Mutations in a nanobody against a bacterial nucleotidyltransferase domain

A helix-borne phenylalanine, flanked by a proline and a second phenylalanine, is the most distinctive residue of this site on a bacterial polymerase beta nucleotidyltransferase domain-containing protein. Glutamates follow it along the helix, and the site also takes in strands bearing aspartates, a valine and a tyrosine. All the complexes described here are computed models, and the binding outcomes are predictions drawn from them rather than measurements.

The target sequence is: MNERRKKPLKVSIELNNRKKLLNQELKRYIRLLTKHGSPEKLILFGTLAQGELHEWSDIDLVVVEKSDLPFYQRLRKIRELIQPQVGLDIVVYTPEEFDQLQARSPFFREEIITKGKIIYEQSK

The starting binder, a nanobody (VHH), is: QLQLVESGGGLVQAGGSMRLSCAASGTGTVLIMGWHRQAPGKQRELVAKIYKGSTSYDDSVKGRFTISRDNTKNTVYLQMNSLKVEDTAVYYCAALVLPRLRGDYWGQGTQVTVSS

Structure prediction before any mutation:
């Protein structure tokens, strides 16, 4: 993606269009994930969560959900369900795995817990 | 089984520059990479980290250090300019690998010594 052909105003319009596309995709993911599963929590992280949007920004998402599947099969199942139309990095942790990473990983705490945004949370 | 191999440390005069490298190899998806440092008698502290194009720096190194990542080599770099004696420490490469539950992975560390 190369923006050299566009004026400063055109770059601003392109960023606004990207923001709309990412928000539409994110809303679709929330709907599909909550309809076909029982996630406890969805956390947005990365550039979109930090407001550092670029015209080619992607969605970075953590799903916290009980599962009996091995880690990679959870990822495969979710990607097949949602069929993302933008760049998407998604990971699925069980609540126990999420708690372990929160306790053991400074990178996880800062990037996911502190800088991330909870975009869906199951009622108590 | 992720391995992190640091290189590039050594001795440098204050005001000088040095570049550290850290290559990640093994299984797993490396999400976040970065550098921590530990000076004698101090706790390990975050220096810089990178996730895709998003970077974050400790205030003490902003404007002097630059972190970058080569996505094709799964390698992170720390360019350190205007080095101060206070930057003397063992520098550790670290990575968060998404399928792993044991916390961040760490390299063995490389010594950076800044002489006045």
């Amino acid at each position: 993606m190369n923006e050299r052909r566009k004026k400063p105003l055109k770059v601003s319009i392109e960023l606004n269009n990207r923001k709309k596309l990412l928000n539409q995709e994110l809303k679709r993911y929330i709907r599909l994930l909550t309809k076909h599963g029982s996630p406890e929590k969805l956390i947005l992280f990365g550039t979109l969560a930090q407001g550092e949007l670029h015209e080619w920004s992607d969605i970075d998402l953590v799903v916290v959900e009980k599962s009996d599947l091995p880690f990679y099969q959870r990822l495969r199942k979710i990607r097949e369900l949602i069929q993302p139309q933008v760049g998407l990095d998604i990971v699925v942790y069980t609540p126990e795995e999420f708690d372990q990473l929160q306790a053991r990983s400074p990178f996880f705490r800062e990037e996911i817990i502190t800088k991330g945004k909870i975009i869906y949370e199951q009622s108590k | 089984q992720l391995q992190l191999v640091e290189s590039g440390g050594g001795l440098v005069q204050a005001g000088g520059s040095m570049r550290l490298s850290c290559a990640a190899s093994g299984t797993g998806t490396v999400l976040i990479m970065g550098w921590h440092r530990q000076a004698p008698g101090k706790q390990r502290e975050l220096v810089a980290k990178i996730y895709k194009g998003s970077t974050s720096y400790d205030d003490s190194v902003k404007g002097r250090f630059t972190i970058s990542r080569d996505n094709t080599k799964n390698t992170v770099y720390l360019q350190m300019n205007s080095l101060k004696v206070e930057d003397t420490a063992v520098y550790y490469c670290a990575a968060l690998v998404l399928p792993r539950l044991r916390g961040d992975y760490w390299g063995q560390g490389t010594q950076v010594t800044v002489s006045s």

Residues are numbered sequentially along each chain, not by an antibody scheme, which makes that phenylalanine target Phe107. The starting design, which has no reliably modelled position on the target, is the current lead at the outset.

The short version for L96I: likely worse binding. This mutation in the binder's CDR3 loop keeps the side chain's size but moves its branch next to the backbone. Neither version can be placed on the target with confidence, so contacts do not explain the drop. The starting design remains the current lead.

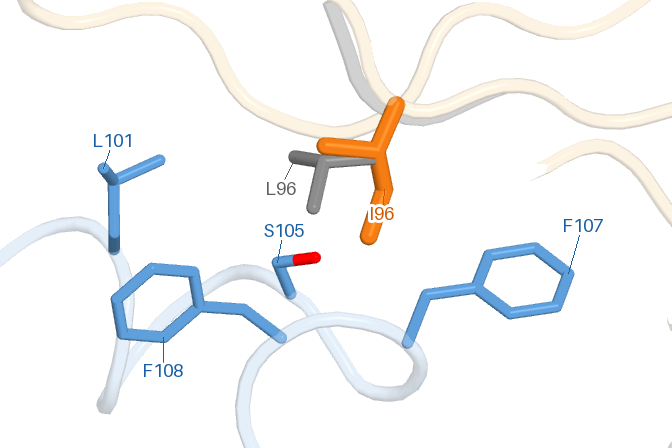
L96I near target Leu101, Ser105, Phe107 and Phe108, with the old side chain gray, the new one orange and target residues blue. Here and below, any dashes link polar atoms that lie close in one sampled model; the description keeps to bonds found in a majority of the models.

If the binder is given L101F, it will likely bind the target about as before. The new CDR3 ring rests against target Phe71, Tyr93 and Glu97, but the original leucine has no dependable contacts for comparison. The mutation is not kept.

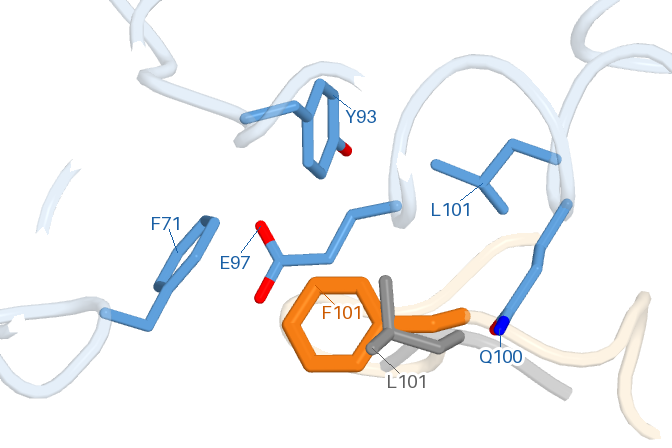
L101F with target Phe71, Tyr93, Glu97, Gln100 and Leu101.

The L96V mutant's predicted affinity for the target decreases. Valine is smaller than leucine and, like isoleucine, branches beside the backbone. That shape may suit the position poorly, though there is no settled pose to confirm it. Binder Leu96 stays.

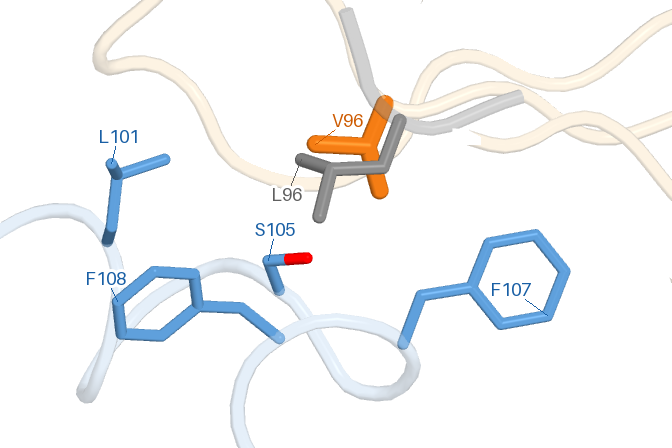
L96V with target Leu101, Ser105, Phe107 and Phe108.

For L98P, the short version is likely better binding. The previously unplaced loop now has a defined position, with binder Pro98 against target Phe71 and Val91 and its backbone hydrogen-bonded to target Tyr93. Proline restricts backbone rotation, so it may hold CDR3 in a shape that fits this surface. This mutant becomes the current lead.

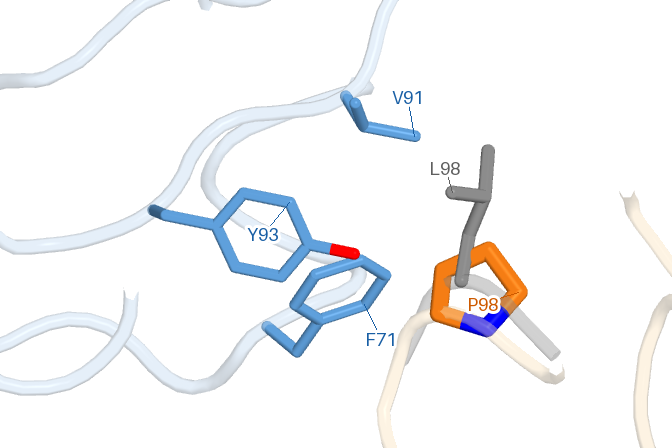
L98P with target Phe71, Val91 and Tyr93.

Given Y51I+L96F, the binder will likely bind the target far better. In CDR2, Tyr51 touches target Phe45, Gly46 and Asp60 and hydrogen-bonds to the aspartate, whereas Ile51 keeps only Phe45. In CDR3, Phe96 retains leucine's contacts with target Phe107 and Phe108 and also reaches target Leu101 and Ser105, plausibly filling a largely nonpolar patch more completely. Binder Leu31, Lys49 and Lys52 gain packing on target Phe45, Glu111 and Asp60, respectively. This comparison cannot divide the credit, and both mutations pass into the current lead.

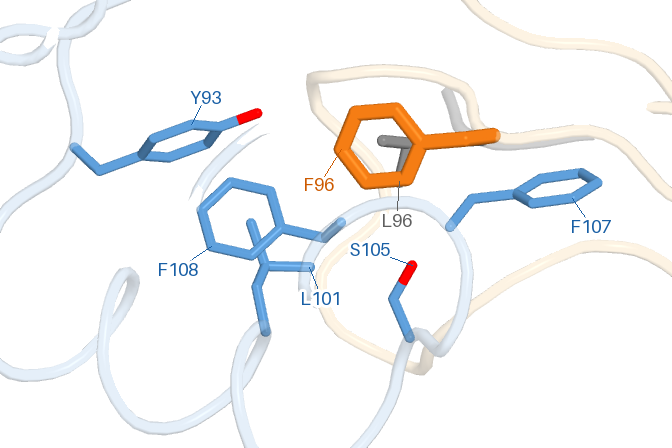
L96F with target Tyr93, Leu101, Ser105, Phe107 and Phe108.

The L31N+K49R mutant's computed affinity falls sharply. In the current lead, CDR1 Leu31 lies against target Phe45, while CDR2 Lys49 packs on target Phe107 and Glu111 and forms salt bridges with Glu110 and Glu111, close to the target's positive Lys115. Arginine keeps the charge but adds bulk, and asparagine makes a nonpolar position polar. The mutant has no trustworthy pose, so the blame cannot be assigned, and both mutations are dropped.

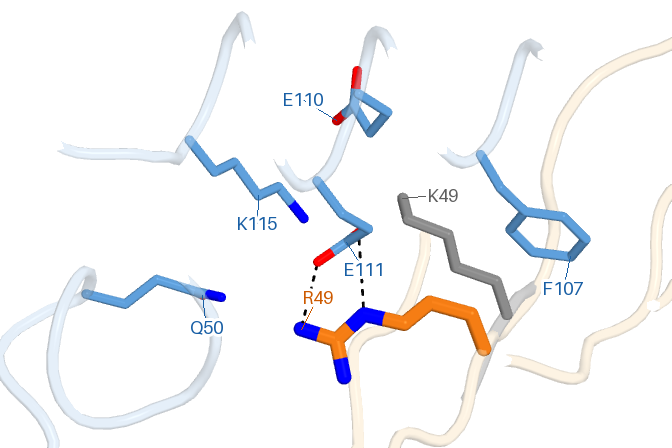
K49R with target Gln50, Phe107, Glu110, Glu111 and Lys115.

The short version for F96L: likely far worse binding. Leucine still touches target Phe107 and Phe108 but loses target Leu101 and Ser105, and a new contact between binder Pro99 and target Tyr72 does not compensate. Because binder Ile51 is still present, this reversion isolates Phe96 as a major contributor to the current lead's predicted affinity. The phenylalanine stays.

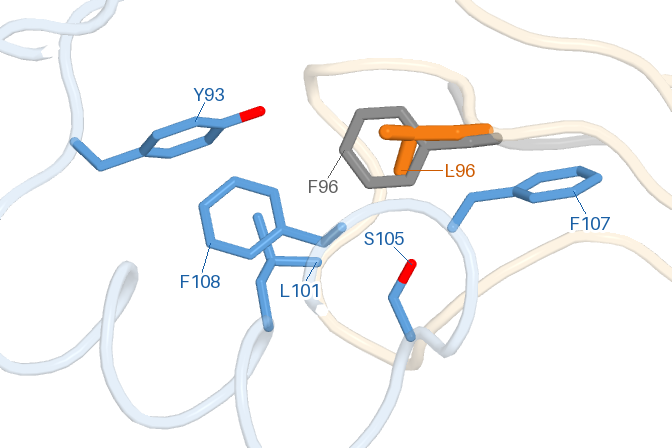
F96L with target Tyr93, Leu101, Ser105, Phe107 and Phe108.

With K52Q+G103D, the binder is expected to bind much more weakly. Binder Lys52 forms salt bridges with target Asp60 and Asp89, and CDR3 Gly103 only grazes target Arg104 and Ser105. The mutant can no longer be placed reliably. Neutral glutamine cannot keep the salt bridges, and aspartate may strain a loop that relies on glycine's flexibility, so either could be responsible. Neither is kept.

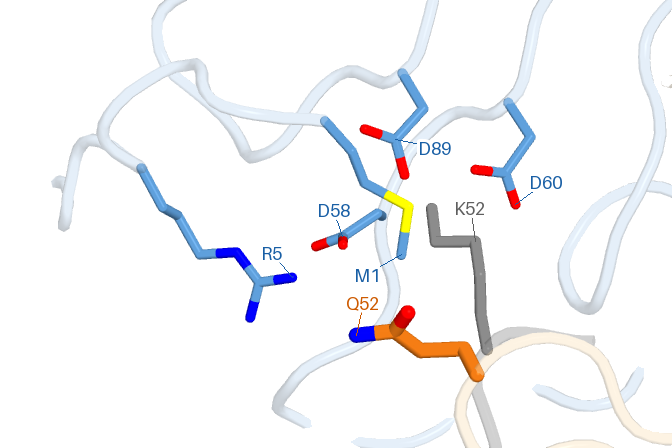
K52Q, laid onto the earlier design's pose, with target Arg5, Asp58, Asp60 and Asp89.

The F96V+L101M mutant's predicted affinity drops steeply. Valine removes the ring that lies against target Phe107 and Phe108. Methionine replaces binder Leu101, which packs on target Tyr93, Glu97 and Leu101 and makes a backbone hydrogen bond to target Arg104. No dependable pose remains. The F96L result makes the lost ring a likely cause, but methionine's own effect is unknown. The current lead stands.

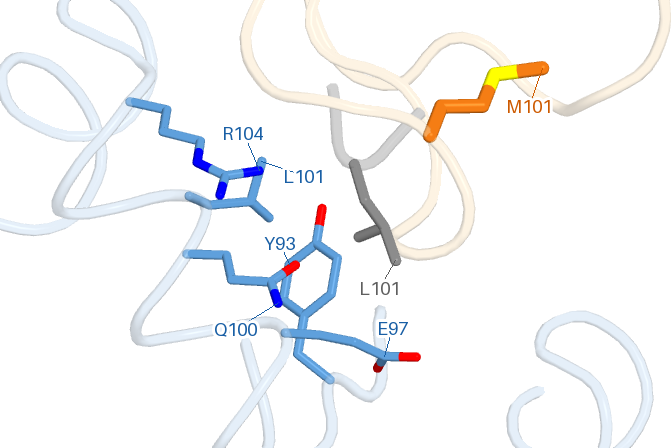
L101M with target Tyr93, Glu97, Gln100, Leu101 and Arg104.

For L31N alone, the short version is likely far worse binding. Binder Leu31 offers target Phe45 a nonpolar surface, and with a small polar amide in its place the binder's position becomes uncertain. The mutation is rejected. It could account for the L31N+K49R loss by itself, which leaves the effect of K49R unresolved.

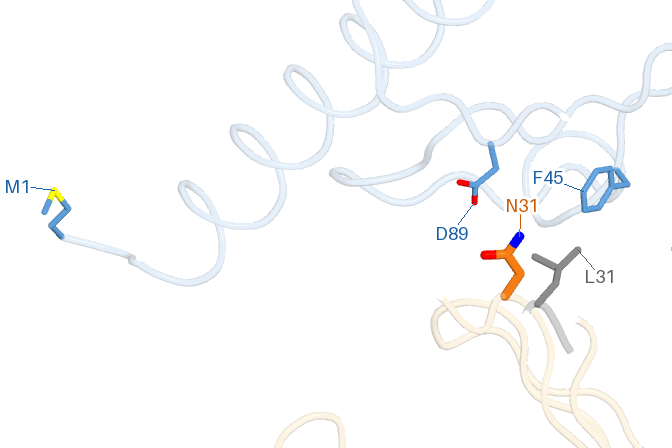
L31N with target Met1, Phe45 and Asp89.

If the binder is given I51F+D104Q, it will likely bind the target worse. Binder Phe51 extends beyond target Phe45 to Gly46 and Asp60, while binder Lys52 loses its packing on Asp60, suggesting that the ring crowds it. In CDR3, Gln104 keeps aspartate's packing and hydrogen bonds with target Ser105 and Phe107, the latter bond to the backbone, and adds target Pro106. Binder Ser56 gains a hydrogen bond to target Lys115, and binder Pro99 meets target Tyr72. The added contacts do not explain the decline, and neither mutation is isolated or kept.

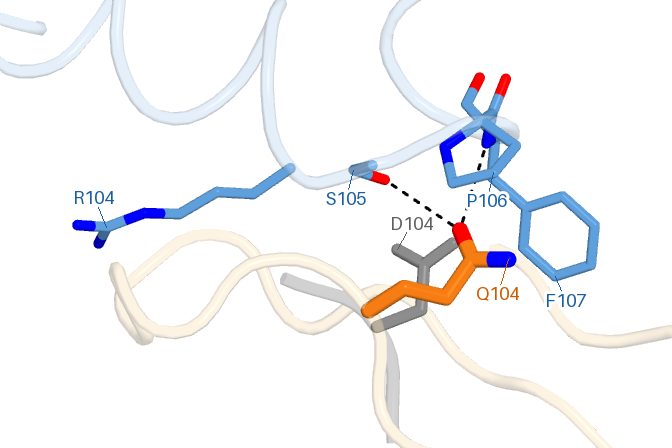
D104Q with target Arg104, Ser105, Pro106 and Phe107.

The F96W mutant's modelled affinity decreases greatly. Tryptophan keeps target Phe107 and Phe108 and gains Tyr93, but gives up target Leu101 and Ser105. Elsewhere, binder Lys52 stops packing on target Asp60, and binder Pro99 picks up target Tyr72. The larger ring seems to sit differently, so shape probably matters beyond being aromatic. Binder Phe96 is retained.

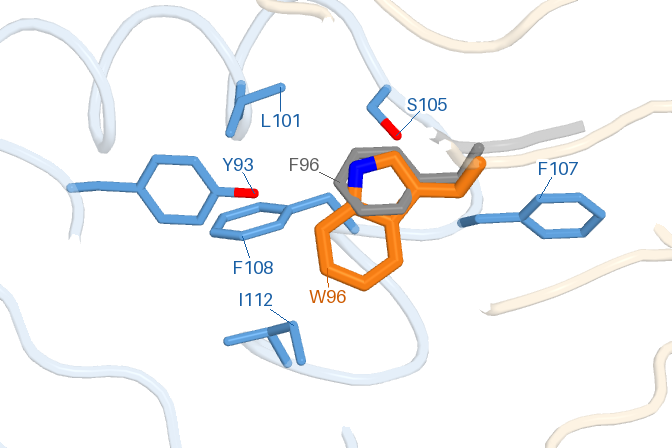
F96W with target Tyr93, Leu101, Ser105, Phe107, Phe108 and Ile112.

The short version for I32L: the binder is predicted to bind far worse. Both side chains at this CDR1 position touch target Phe107 and Glu111, so the contacts leave the loss unexplained. Isoleucine's branching may give a closer fit or steady the loop, and it stays in the current lead.

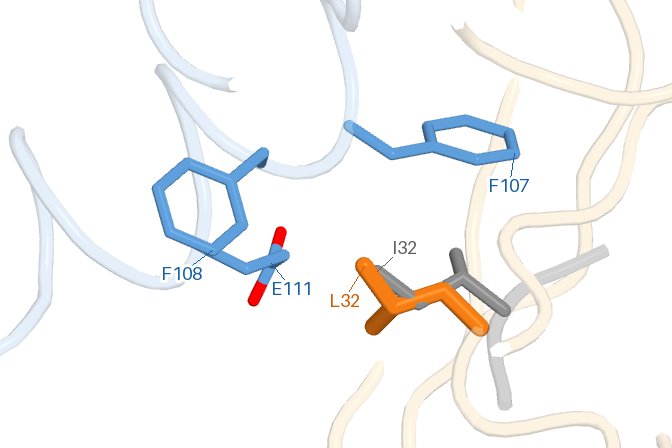
I32L with target Phe107, Phe108 and Glu111.

Carrying I51H+L101F, the binder is expected to bind less well. Its His51 keeps target Phe45, adds Glu111 and hydrogen-bonds to Asp60. Its Phe101 keeps target Tyr93 and Glu97 and gains Phe71, but loses target Leu101 and the backbone bond to Arg104. Binder Leu46, Ser56 and Pro99 gain contacts with target Phe107, Lys115 and Tyr72, respectively. However, binder Lys49 loses its salt bridge to target Glu110, and binder Phe96 leaves target Ser105. The losses may outweigh the gains, though neither mutation can be singled out. Both are set aside.

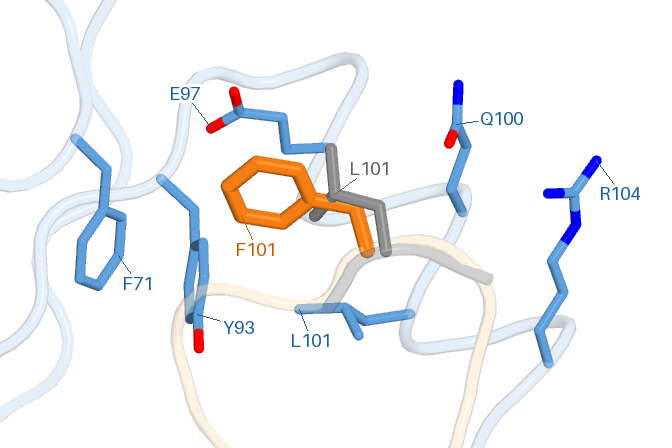
L101F with target Phe71, Tyr93, Glu97, Leu101 and Arg104.

The I32W+D104S mutant's expected affinity is far lower. Tryptophan puts a bulky ring where binder Ile32 meets target Phe107 and Glu111, and serine may be too short for the hydrogen bonds that binder Asp104 makes to target Ser105 and the Phe107 backbone. With no reliable placement for the mutant, both explanations are tentative. The current lead is unchanged.

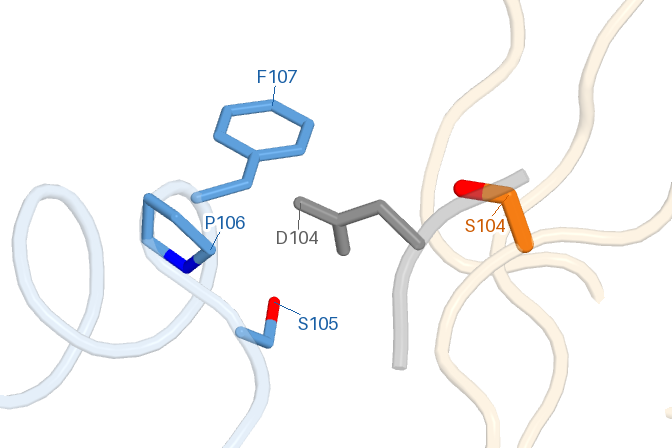
D104S with target Ser105, Pro106 and Phe107.

For P99E, the short version is likely better binding. In CDR3, Pro99 touches only target Phe71, while Glu99 keeps that contact and both packs against and hydrogen-bonds to target Tyr72. Glutamate's methylene groups can lie along a ring while its carboxylate accepts a hydrogen bond, a plausible match for tyrosine. This mutant becomes the current lead.

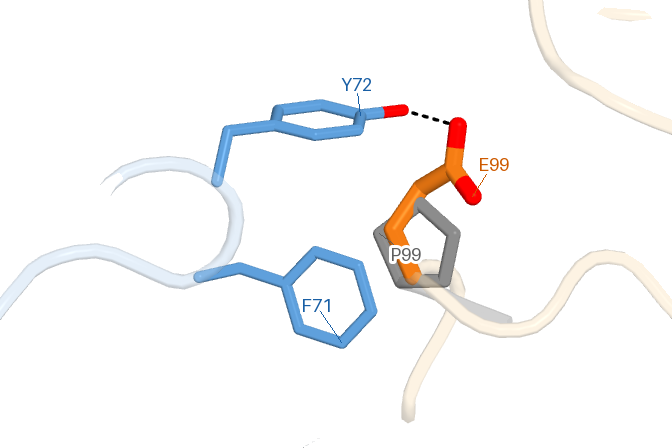
P99E with target Phe71 and Tyr72.

If the binder is given I32L+F96M, it will likely bind the target far worse. Its Leu32 still meets target Phe107 and Glu111. Its Met96, like leucine at that position, touches target Phe107 and Phe108 but misses target Leu101 and Ser105. I32L alone carries a large predicted penalty, so methionine's share is uncertain. Neither is carried forward.

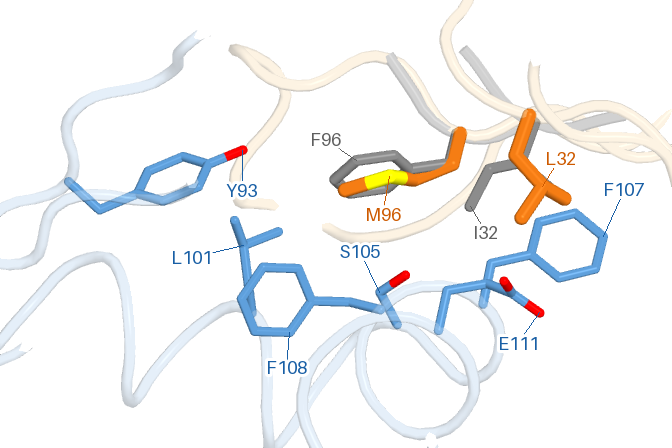
I32L+F96M with target Leu101, Ser105, Phe107, Phe108 and Glu111.

The K49I mutant's predicted affinity is roughly maintained. Isoleucine preserves lysine's packing on target Phe107, Glu110 and Glu111. It loses the salt bridges to the glutamates but also removes a positive charge near target Lys115, while binder Leu46 and Trp106 gain contacts with target Glu110 and Pro106, respectively. These effects may cancel, or packing may matter more here than charge. The current lead keeps Lys49.

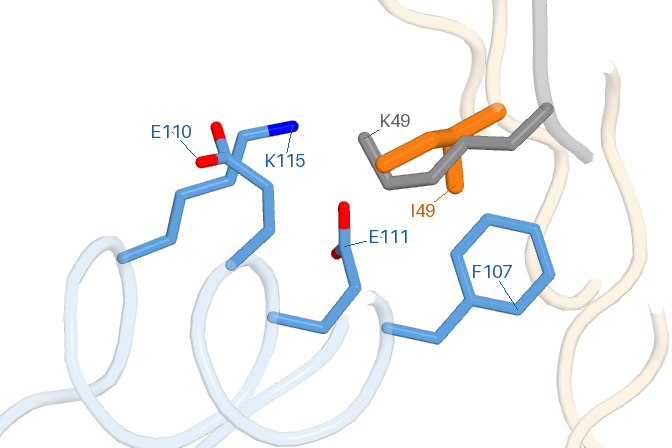
K49I with target Phe107, Glu110, Glu111 and Lys115.

The best design overall is Y51I+L96F+L98P+P99E, which has a confidently modelled interface and is predicted to bind far better than the start. Its sequence is: QLQLVESGGGLVQAGGSMRLSCAASGTGTVLIMGWHRQAPGKQRELVAKIIKGSTSYDDSVKGRFTISRDNTKNTVYLQMNSLKVEDTAVYYCAAFVPERLRGDYWGQGTQVTVSS

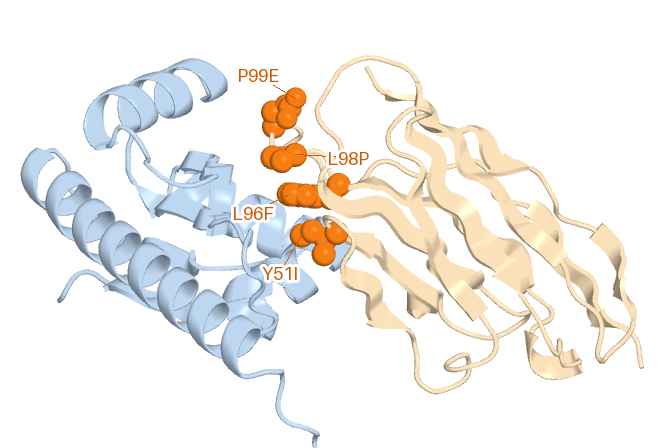
The final complex, with the target pale blue, the binder pale orange and the side chains that differ from the start as orange spheres.

The predictions favor a binder that surrounds target Phe107, here with Ile32, Lys49, Phe96 and Asp104, joined by framework His36 and CDR3 Ala94. The clearest preferences on this patch are phenylalanine at binder position 96, where both leucine and tryptophan fare far worse, and isoleucine over leucine at 32. Position 49 accepts lysine or isoleucine. Along CDR3, the models favor proline at 98, beside target Val91 and Tyr93, and glutamate at 99, where it can hydrogen-bond to target Tyr72.

Around target Phe45, they favor a nonpolar residue at binder position 31, with asparagine to be avoided. The best design also has a compact Ile51, a positive Lys52 facing target Asp60 and Asp89, and Leu101, Gly103 and Asp104 in CDR3. These are reasonable to keep, though the support for them comes from paired mutations. Overall, the predictions favor closely fitting nonpolar side chains against the target's aromatic rings, and they argue against adding bulk simply to reach more of its surface.